Engineer: The target is an RNA polymerase sigma-70 region 2 domain-containing protein from Thermomonosporaceae: MTLEPPPDRELWIRARDGDERAFGELFDRHSRTIYNYCFRRTADWSAAEDLTSVVFMETWRRRAKVRLSTDSLLPWLYGVAANVLNNHRRSLRAASWFGWDVAEVEPVTVRVCEDV

The starting binder is a nanobody: DVQLVESGGGLVNPGGSLRLSCAASGRTSSIAAIGWFRQAPGKEREFVVAIMKDIIIEDAVSLEGRFTISRDNAKNTVYLQINSLRPEDTAVYYCASDSSFFNPYAENEEAYDYWGQGTLVTVSS

A model of the two together, with the target as the first chain:
Amino acid sequence: MTLEPPPDRELWIRARDGDERAFGELFDRHSRTIYNYCFRRTADWSAAEDLTSVVFMETWRRRAKVRLSTDSLLPWLYGVAANVLNNHRRSLRAASWFGWDVAEVEPVTVRVCEDV
Amino acid sequence: DVQLVESGGGLVNPGGSLRLSCAASGRTSSIAAIGWFRQAPGKEREFVVAIMKDIIIEDAVSLEGRFTISRDNAKNTVYLQINSLRPEDTAVYYCASDSSFFNPYAENEEAYDYWGQGTLVTVSS
């Protein structure tokens, strides 16, 4: 009998119940996708790593409130990533208000979204 | 614009069941999420449950397992099945829609652009 990889929904049901190994498997499946999403919008590999970690930490924190109706966690992860990116941009803008330097962050984000 | 119409409310006995409908019309292709809220007399409106494509968002009210949300995309309608009704479920039930990009915090009222006028559910005591 072959042990097929379980779908996201099966792992998510277990993660909702506190199974950290099941959540770790979801991280392994999707972290690169989320990293690439964040990197394309920040052009900063260190920020993309940090934001990816925040996305998965937030997903773990909210696990009890989220159910999947299909086999994929990606739509949720993209939604959290978009929210986390918005907070990141606001943080950079606040630093720029005090430091007079923010233009390249905003134009980079807009170029990625609009030019693609 | 989106228009939402709730239906299916009424007077029911404790322990009974009821299915509410939220029919959407207008620019329904832009709808990212449909949420259900309720407001009991003298209380603040509270989140019940939401559905957005492949994700269901629950909170204290719906985590008890008595509330089931489902979607019929062909009819542009979302259903809320309420089982094991209790007198404290007496409230006006509202559906609301979010036309923004996916919002993981759909339990917050601020996430929703359009609201129905509500349907009254009364559970006899």

How does it sit on the target?

Analyst: The structures and outcomes here are all predictions, with no experimental data behind them. Numbering is sequential along each chain, without an antibody scheme.

The binder's CDR2 loop pairs backbone to backbone with target Lys65, Arg67 and Ser69. Binder Ile55 and Ile57, with Phe102 and Pro104 from CDR3, gather around target Trp76. The binder's acidic Glu58, Asp59 and Glu107 meet a basic patch of target Arg16, Arg62, Lys65 and Arg67, while binder Tyr105 hydrogen-bonds to the target's own Glu58.

Engineer: How does a binder variant with glycine in place of Asp54 and asparagine in place of Tyr105 compare with the start?

Analyst: It is predicted to fall far short. Binder Asp54 holds target Ser69 and Thr70, and the Tyr105 ring lies against target Arg62 and Asn83. The variant has no reliable placement, so the cause is uncertain, though asparagine may be too short to replace that ring. The start remains the incumbent, the best design so far.

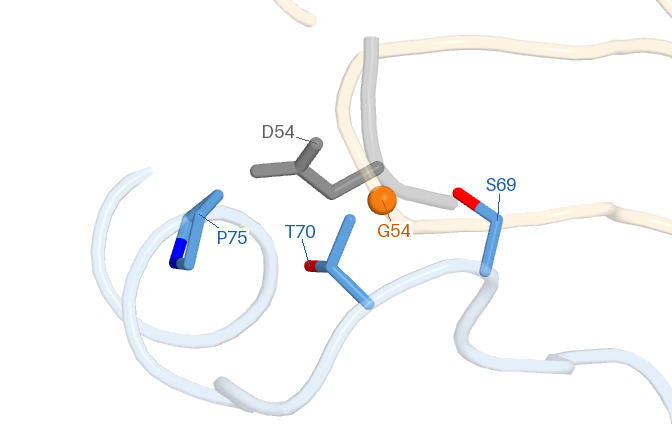
Glycine in place of Asp54, overlaid on the earlier pose, with the old side chain gray, the new residue orange, and target Ser69, Thr70 and Pro75 blue. Throughout, dashed lines are the polar contacts of just the one model drawn; the description keeps to bonds found in a majority of the models.

Engineer: Describe binding with glutamine in place of Met52 and aspartate in place of Glu107.

Analyst: It is modelled as weaker than the incumbent's. Binder Met52, in CDR2, has no lasting contact, whereas Glu107 forms salt bridges with target Arg62 and Lys65. The variant cannot be placed with confidence, and the contacts do not settle which substitution matters.

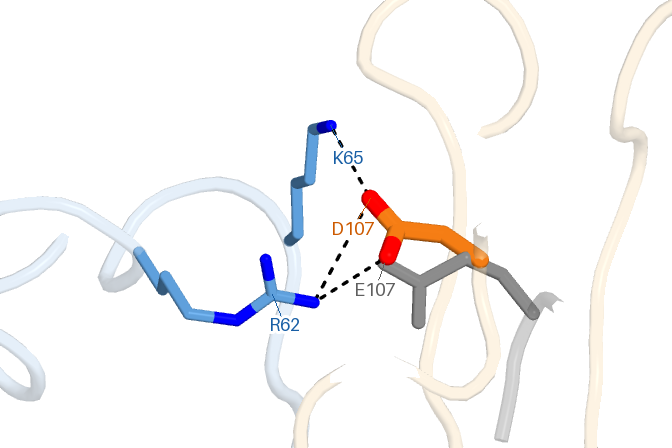
Aspartate in place of Glu107, with target Arg62 and Lys65.

Engineer: Sort asparagine in place of Lys53, with glycine in place of Asp54: stronger, weaker or no change?

Analyst: A stronger binder, by prediction, and the new incumbent carries both substitutions. Binder Lys53 only grazes target Ser69, and Asn53 only grazes target Pro75. Gly54 gives up target Thr70 but keeps the backbone bonds to Ser69, so glycine's flexibility may suit this stretch of CDR2. Its presence here also casts suspicion on Asn105 in the first variant.

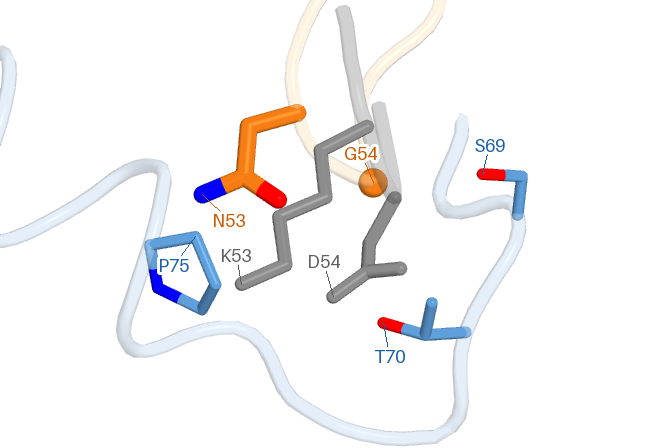
Glycine in place of Asp54 and asparagine in place of Lys53, with target Ser69, Thr70 and Pro75.

Engineer: Would it bind better or worse with serine in place of Glu58 and glutamine in place of Glu107?

Analyst: Far worse, the prediction says. Binder Glu58 pairs with target Arg16 and Arg67, and Glu107 with target Arg62 and Lys65. No dependable pose emerges, plausibly because neutral side chains leave this basic patch short of countercharge.

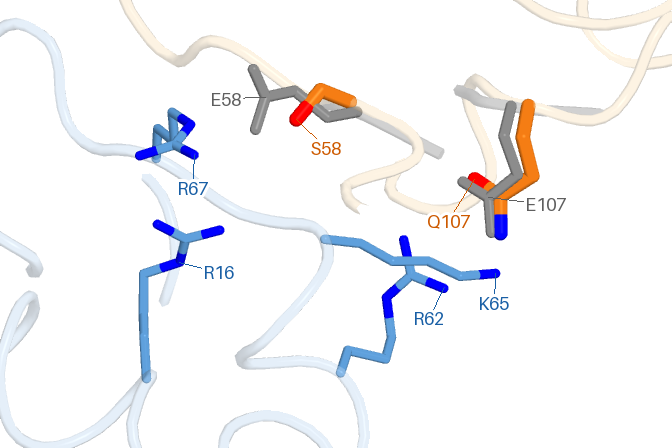
Serine in place of Glu58 and glutamine in place of Glu107, overlaid on the earlier pose with target Arg16, Arg62, Lys65 and Arg67.

Engineer: How does predicted affinity change with aspartate in place of Gly54 and tryptophan in place of Tyr105?

Analyst: Predicted affinity falls sharply. Binder Asp54 keeps the bonds to target Ser69 and touches Thr70. Binder Trp105 still rests on target Glu58, Arg62 and Asn83, but lacks tyrosine's hydrogen bond to that glutamate. Elsewhere, binder Ile55 gains target Leu68 and binder Glu58 loses target Arg16. An aromatic ring alone may not suffice at 105, though Asp54 could share the blame.

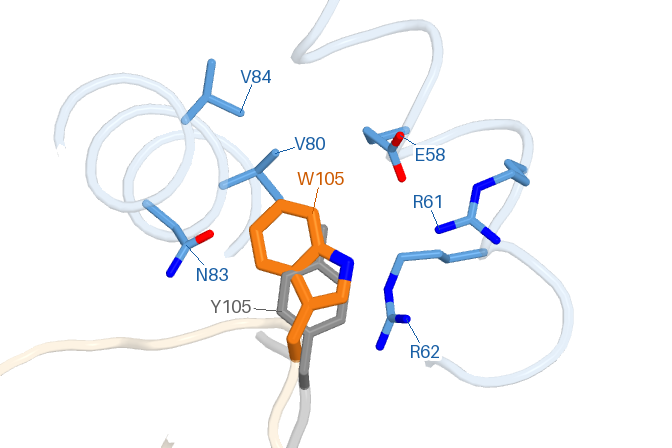
Tryptophan in place of Tyr105, with target Glu58, Arg62 and Asn83.

Engineer: Is arginine in place of Ile55, with proline in place of Asp59, harmful or helpful?

Analyst: Very harmful, as modelled. Binder Ile55 nestles against target Val66 and Trp76, and Asp59 pairs with target Lys65. The variant's position is unresolved, but a charge probably fits that hydrophobic spot poorly, and proline cannot form a salt bridge.

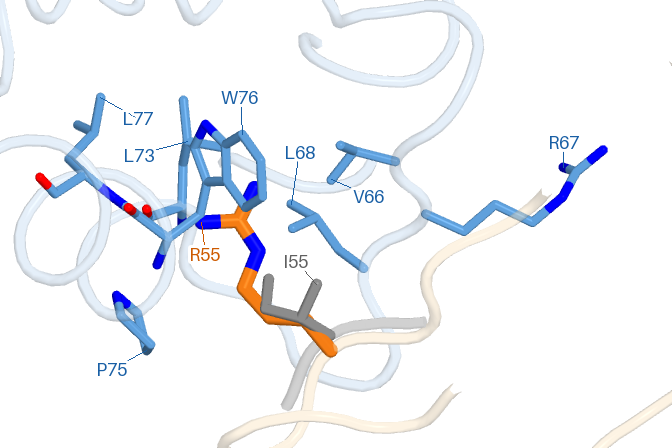
Arginine in place of Ile55, overlaid on the earlier pose with target Val66, Leu68 and Trp76.

Engineer: How does alanine in place of Gly54, with glutamate in place of Ile56, compare with the incumbent?

Analyst: It is expected to fall well short. The original residues bond through their backbones to target Ser69 and Arg67, and the variant has no trustworthy pose. Isoleucine favors an extended backbone more than glutamate does, and alanine bends less freely than glycine, so either might upset the pairing.

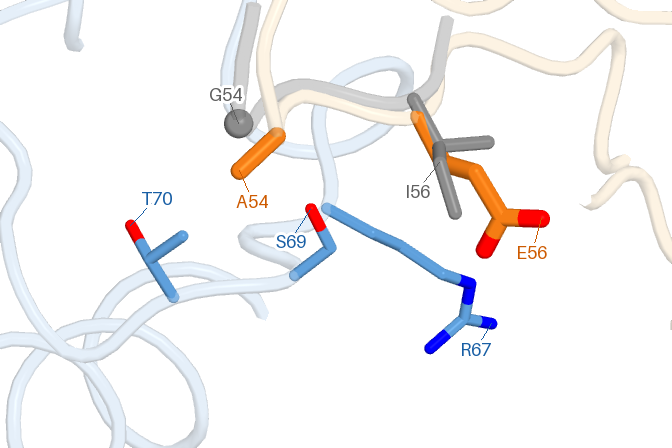
Alanine in place of Gly54 and glutamate in place of Ile56, overlaid on the earlier pose with target Arg67, Ser69 and Thr70.

Engineer: Describe binding with glutamate in place of Ile56 and histidine in place of Phe102.

Analyst: It is predicted to bind much more weakly. Binder Ile56 pairs with target Arg67, while Phe102 covers target Trp76 and Gly79. The new contacts are unknown, but polar histidine may suit that nonpolar surface less well, and Glu56 is again a suspect.

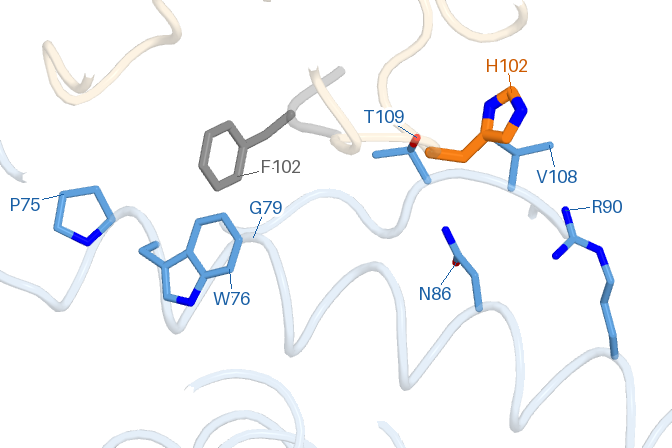
Histidine in place of Phe102, overlaid on the earlier pose with target Pro75, Trp76 and Gly79.

Engineer: Which bin takes aspartate in place of both Ile56 and Glu58: stronger, weaker or unchanged?

Analyst: Much weaker, as computed. The old residues pair with the backbone of target Arg67 and Lys65, and binder Glu58 reaches the charges of target Arg16 and Arg67. With no settled pose, I can only infer that aspartate lacks the reach or disfavors the extended backbone.

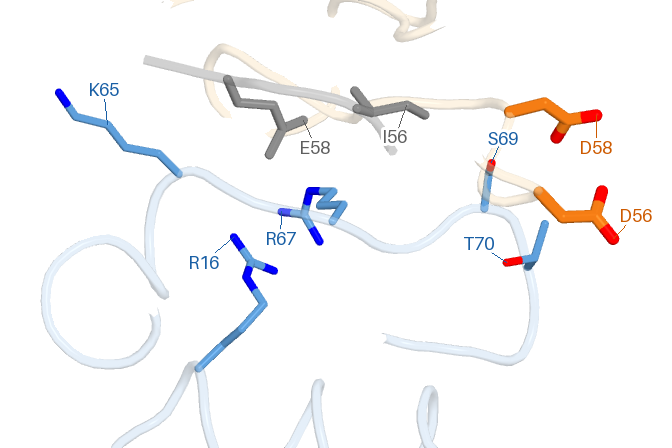
Aspartate in place of Ile56 and Glu58, overlaid on the earlier pose with target Arg16, Lys65 and Arg67.

Engineer: Better or worse with tryptophan in place of Glu58 and aspartate in place of Tyr105?

Analyst: Much worse, by prediction, with no clear placement. Tryptophan cannot replace the salt bridges to target Arg16 and Arg67. Aspartate would put a negative charge near target Glu58, where tyrosine offers a hydrogen bond, so repulsion may contribute.

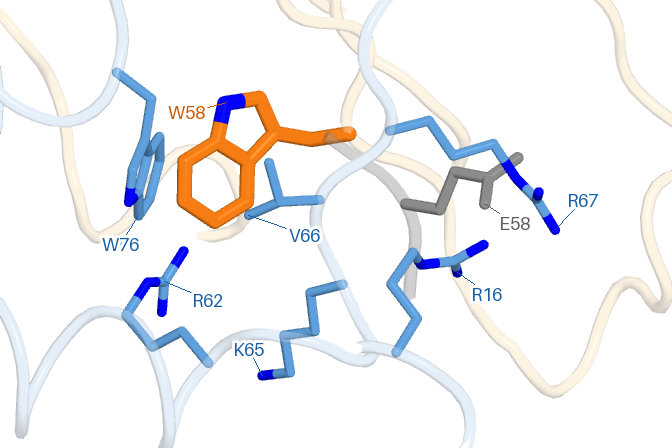
Tryptophan in place of binder Glu58, overlaid on the earlier pose with target Arg16, Lys65 and Arg67.

Engineer: What happens to predicted affinity with tyrosine in place of Glu58 and histidine in place of Phe102?

Analyst: Predicted affinity drops steeply. The binder gives up the acid facing target Arg16 and Arg67 and the phenyl ring against target Trp76. Either loss could matter, and the pose is too uncertain to show what replaces them.

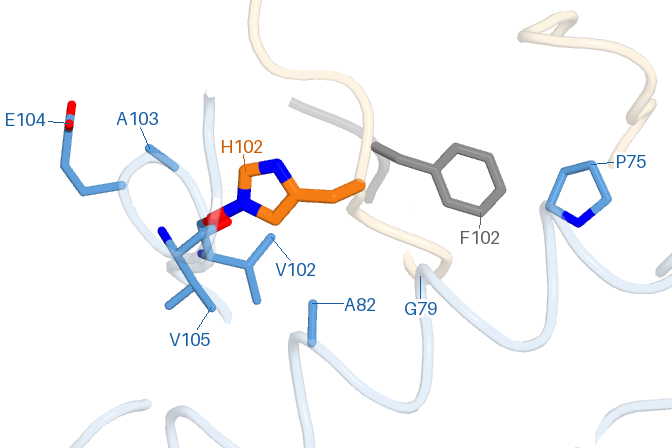
Histidine in place of Phe102, with target Pro75, Gly79 and Ala82.

Engineer: Does leucine in place of Phe101, with glycine in place of Tyr105, help or harm the complex?

Analyst: It is modelled as very harmful. In the incumbent, Phe101 touches target Val108, and Tyr105 meets target Glu58, Arg62 and Asn83. The variant docks unconvincingly, perhaps because glycine removes the tyrosine's ring and hydroxyl and loosens CDR3. Leucine's share is unknown.

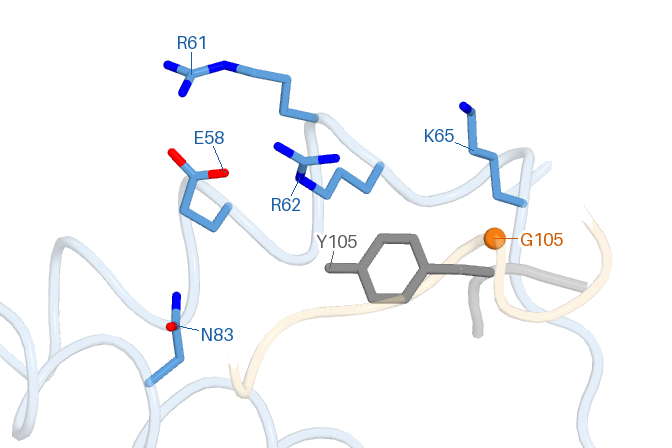
Glycine in place of Tyr105, with target Glu58, Arg62 and Asn83.

Engineer: How does glutamate in place of Asp59, with glutamine in place of Tyr105, measure against the incumbent?

Analyst: Its computed binding falls far short, and its placement is doubtful. Glutamate retains the charge that binder Asp59 offers target Lys65. The likelier culprit is therefore glutamine, which has no ring to lay against target Arg62.

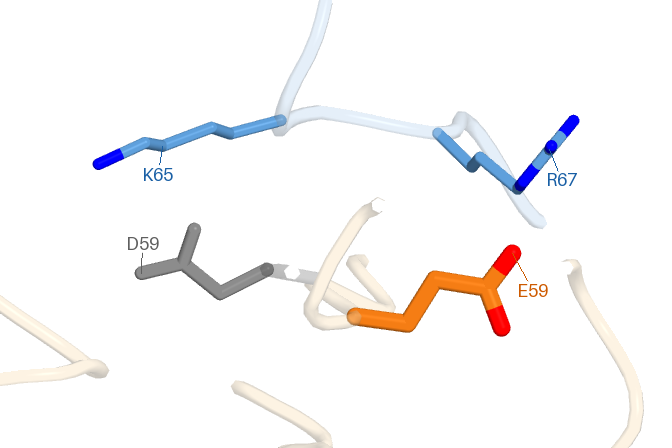
Glutamate in place of Asp59, overlaid on the earlier pose with target Lys65 and Arg67.

Engineer: Describe binding with tryptophan in place of both Ile57 and Glu58.

Analyst: It is expected to bind far more weakly. Binder Ile57 leans on target Trp76, and its neighbor pairs with target Arg16 and Arg67. No credible pose results; the bulky rings may crowd the backbone pairing, besides removing a charge.

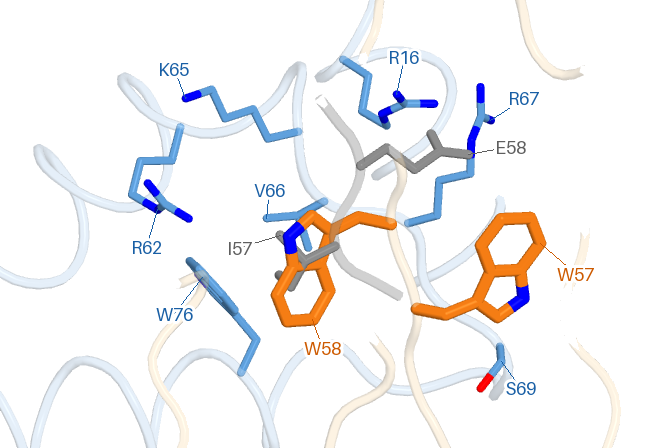
Tryptophan in place of Ile57 and Glu58, overlaid on the earlier pose with target Arg16, Arg67 and Trp76.

Engineer: Sort tyrosine in place of Ala32, with valine in place of Ile55: stronger, weaker or no change?

Analyst: Stronger, as predicted, and both substitutions join the incumbent. In CDR1, Ala32 makes no consistent contact, whereas Tyr32 reaches target Phe98. Binder Val55 keeps target Val66 and Trp76 and adds a backbone hydrogen bond to target Ser69. Binder Ile56 and Ile57 gain some packing, while binder Glu58, Pro104 and Tyr105 lose some. The gain could come from the aromatic contact, a closer fit of CDR2, or both.

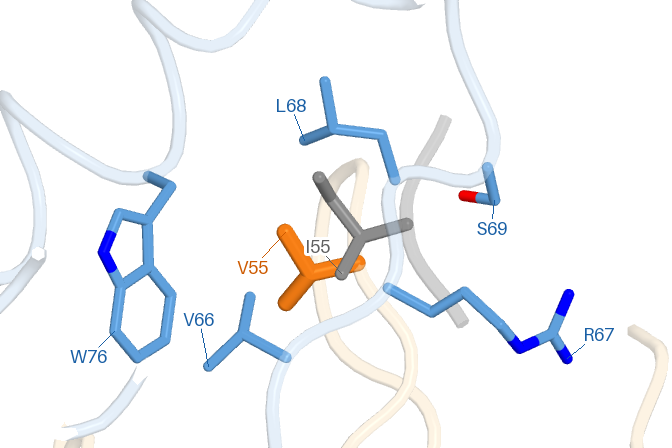
Valine in place of Ile55, with target Val66, Ser69 and Trp76.

Engineer: Would binding be better or worse with alanine in place of Gly54 and methionine in place of Phe102?

Analyst: Far worse, as modelled, and the pose shifts. Binder Ala54 keeps the bonds to target Ser69 and touches Pro75. Binder Phe102 lies on target Trp76 and Gly79 with a backbone bond to Asn83, whereas Met102 merely brushes Gly79. Together with the histidine variants, this suggests a preference for a nonpolar ring, though none isolates it.

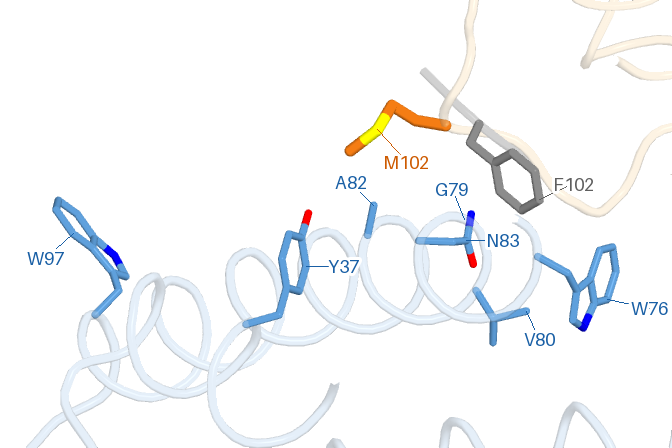
Methionine in place of Phe102, with target Trp76, Gly79 and Asn83.

Engineer: How does predicted affinity respond to lysine in place of Asn53 and aspartate in place of Gly54?

Analyst: Predicted affinity falls with these starting residues restored. Position 53 trades contact with target Phe98 for a backbone bond to target Ser69. Binder Asp54 keeps its backbone bonds and meets target Pro75, but the pose moves and binder Ile56 leaves target Ser69. Asparagine and glycine together seem to seat the loop better.

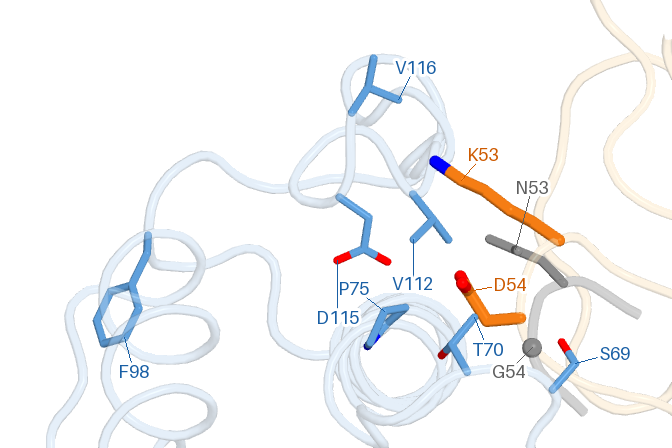
Aspartate in place of Gly54 and lysine in place of Asn53, with target Ser69, Pro75 and Phe98.

Engineer: Is isoleucine in place of Val55, with aspartate in place of Glu107, harmful or helpful?

Analyst: Very harmful, by prediction. Binder Ile55 keeps target Val66 and Trp76 but lacks the bond to Ser69, and binder Ile57 loses target Val66. Yet Asp107 still bridges target Arg62 and Lys65, and binder Glu58 and Phe101 gain packing, so the contacts hardly explain so large a drop.

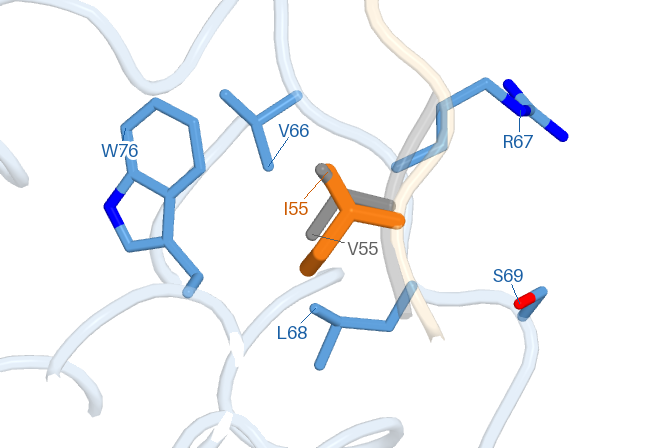
Isoleucine in place of Val55, with target Val66, Ser69 and Trp76.

Engineer: Which design is best overall?

Analyst: The one carrying Tyr32, Asn53, Gly54 and Val55. It is predicted to bind far better than the start, with moderate confidence in its interface. Its sequence is: DVQLVESGGGLVNPGGSLRLSCAASGRTSSIYAIGWFRQAPGKEREFVVAIMNGVIIEDAVSLEGRFTISRDNAKNTVYLQINSLRPEDTAVYYCASDSSFFNPYAENEEAYDYWGQGTLVTVSS

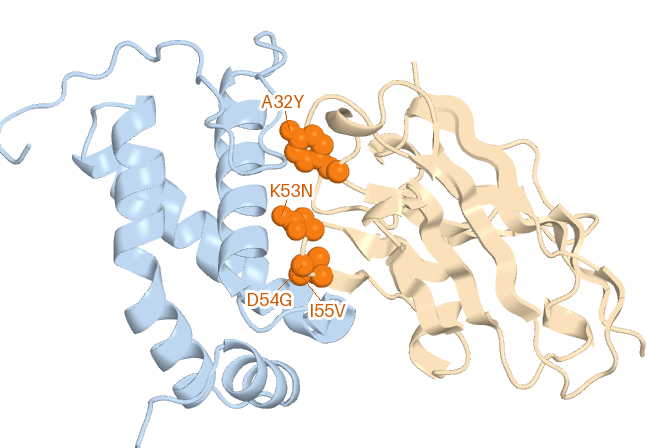
The final complex, with the target pale blue, the binder pale orange and side chains that differ from the start as orange spheres.

Engineer: What does this target want from a binder?

Analyst: Substitutions come in pairs here, so single-position preferences are inferences. The predictions favor a CDR2 that pairs with the backbone of target Lys65, Arg67 and Ser69, using Asn53, flexible Gly54 and beta-branched Val55, Ile56 and Ile57. They favor nonpolar cover for target Trp76 from binder Val55, Ile57, Phe102 and Pro104, and possibly an aromatic at binder position 32 against target Phe98.

They also favor acids at binder positions 58, 59 and 107, facing target Arg67, Lys65 and Arg62, ideally at their original lengths. Binder Tyr105 offers a ring for target Arg62 and a hydrogen bond for target Glu58, and every variant replacing it is predicted to fare far worse. The predictions argue against removing those acids, putting charges at 55 or 56, crowding 57 and 58 with large rings, or giving up the phenyl ring at 102.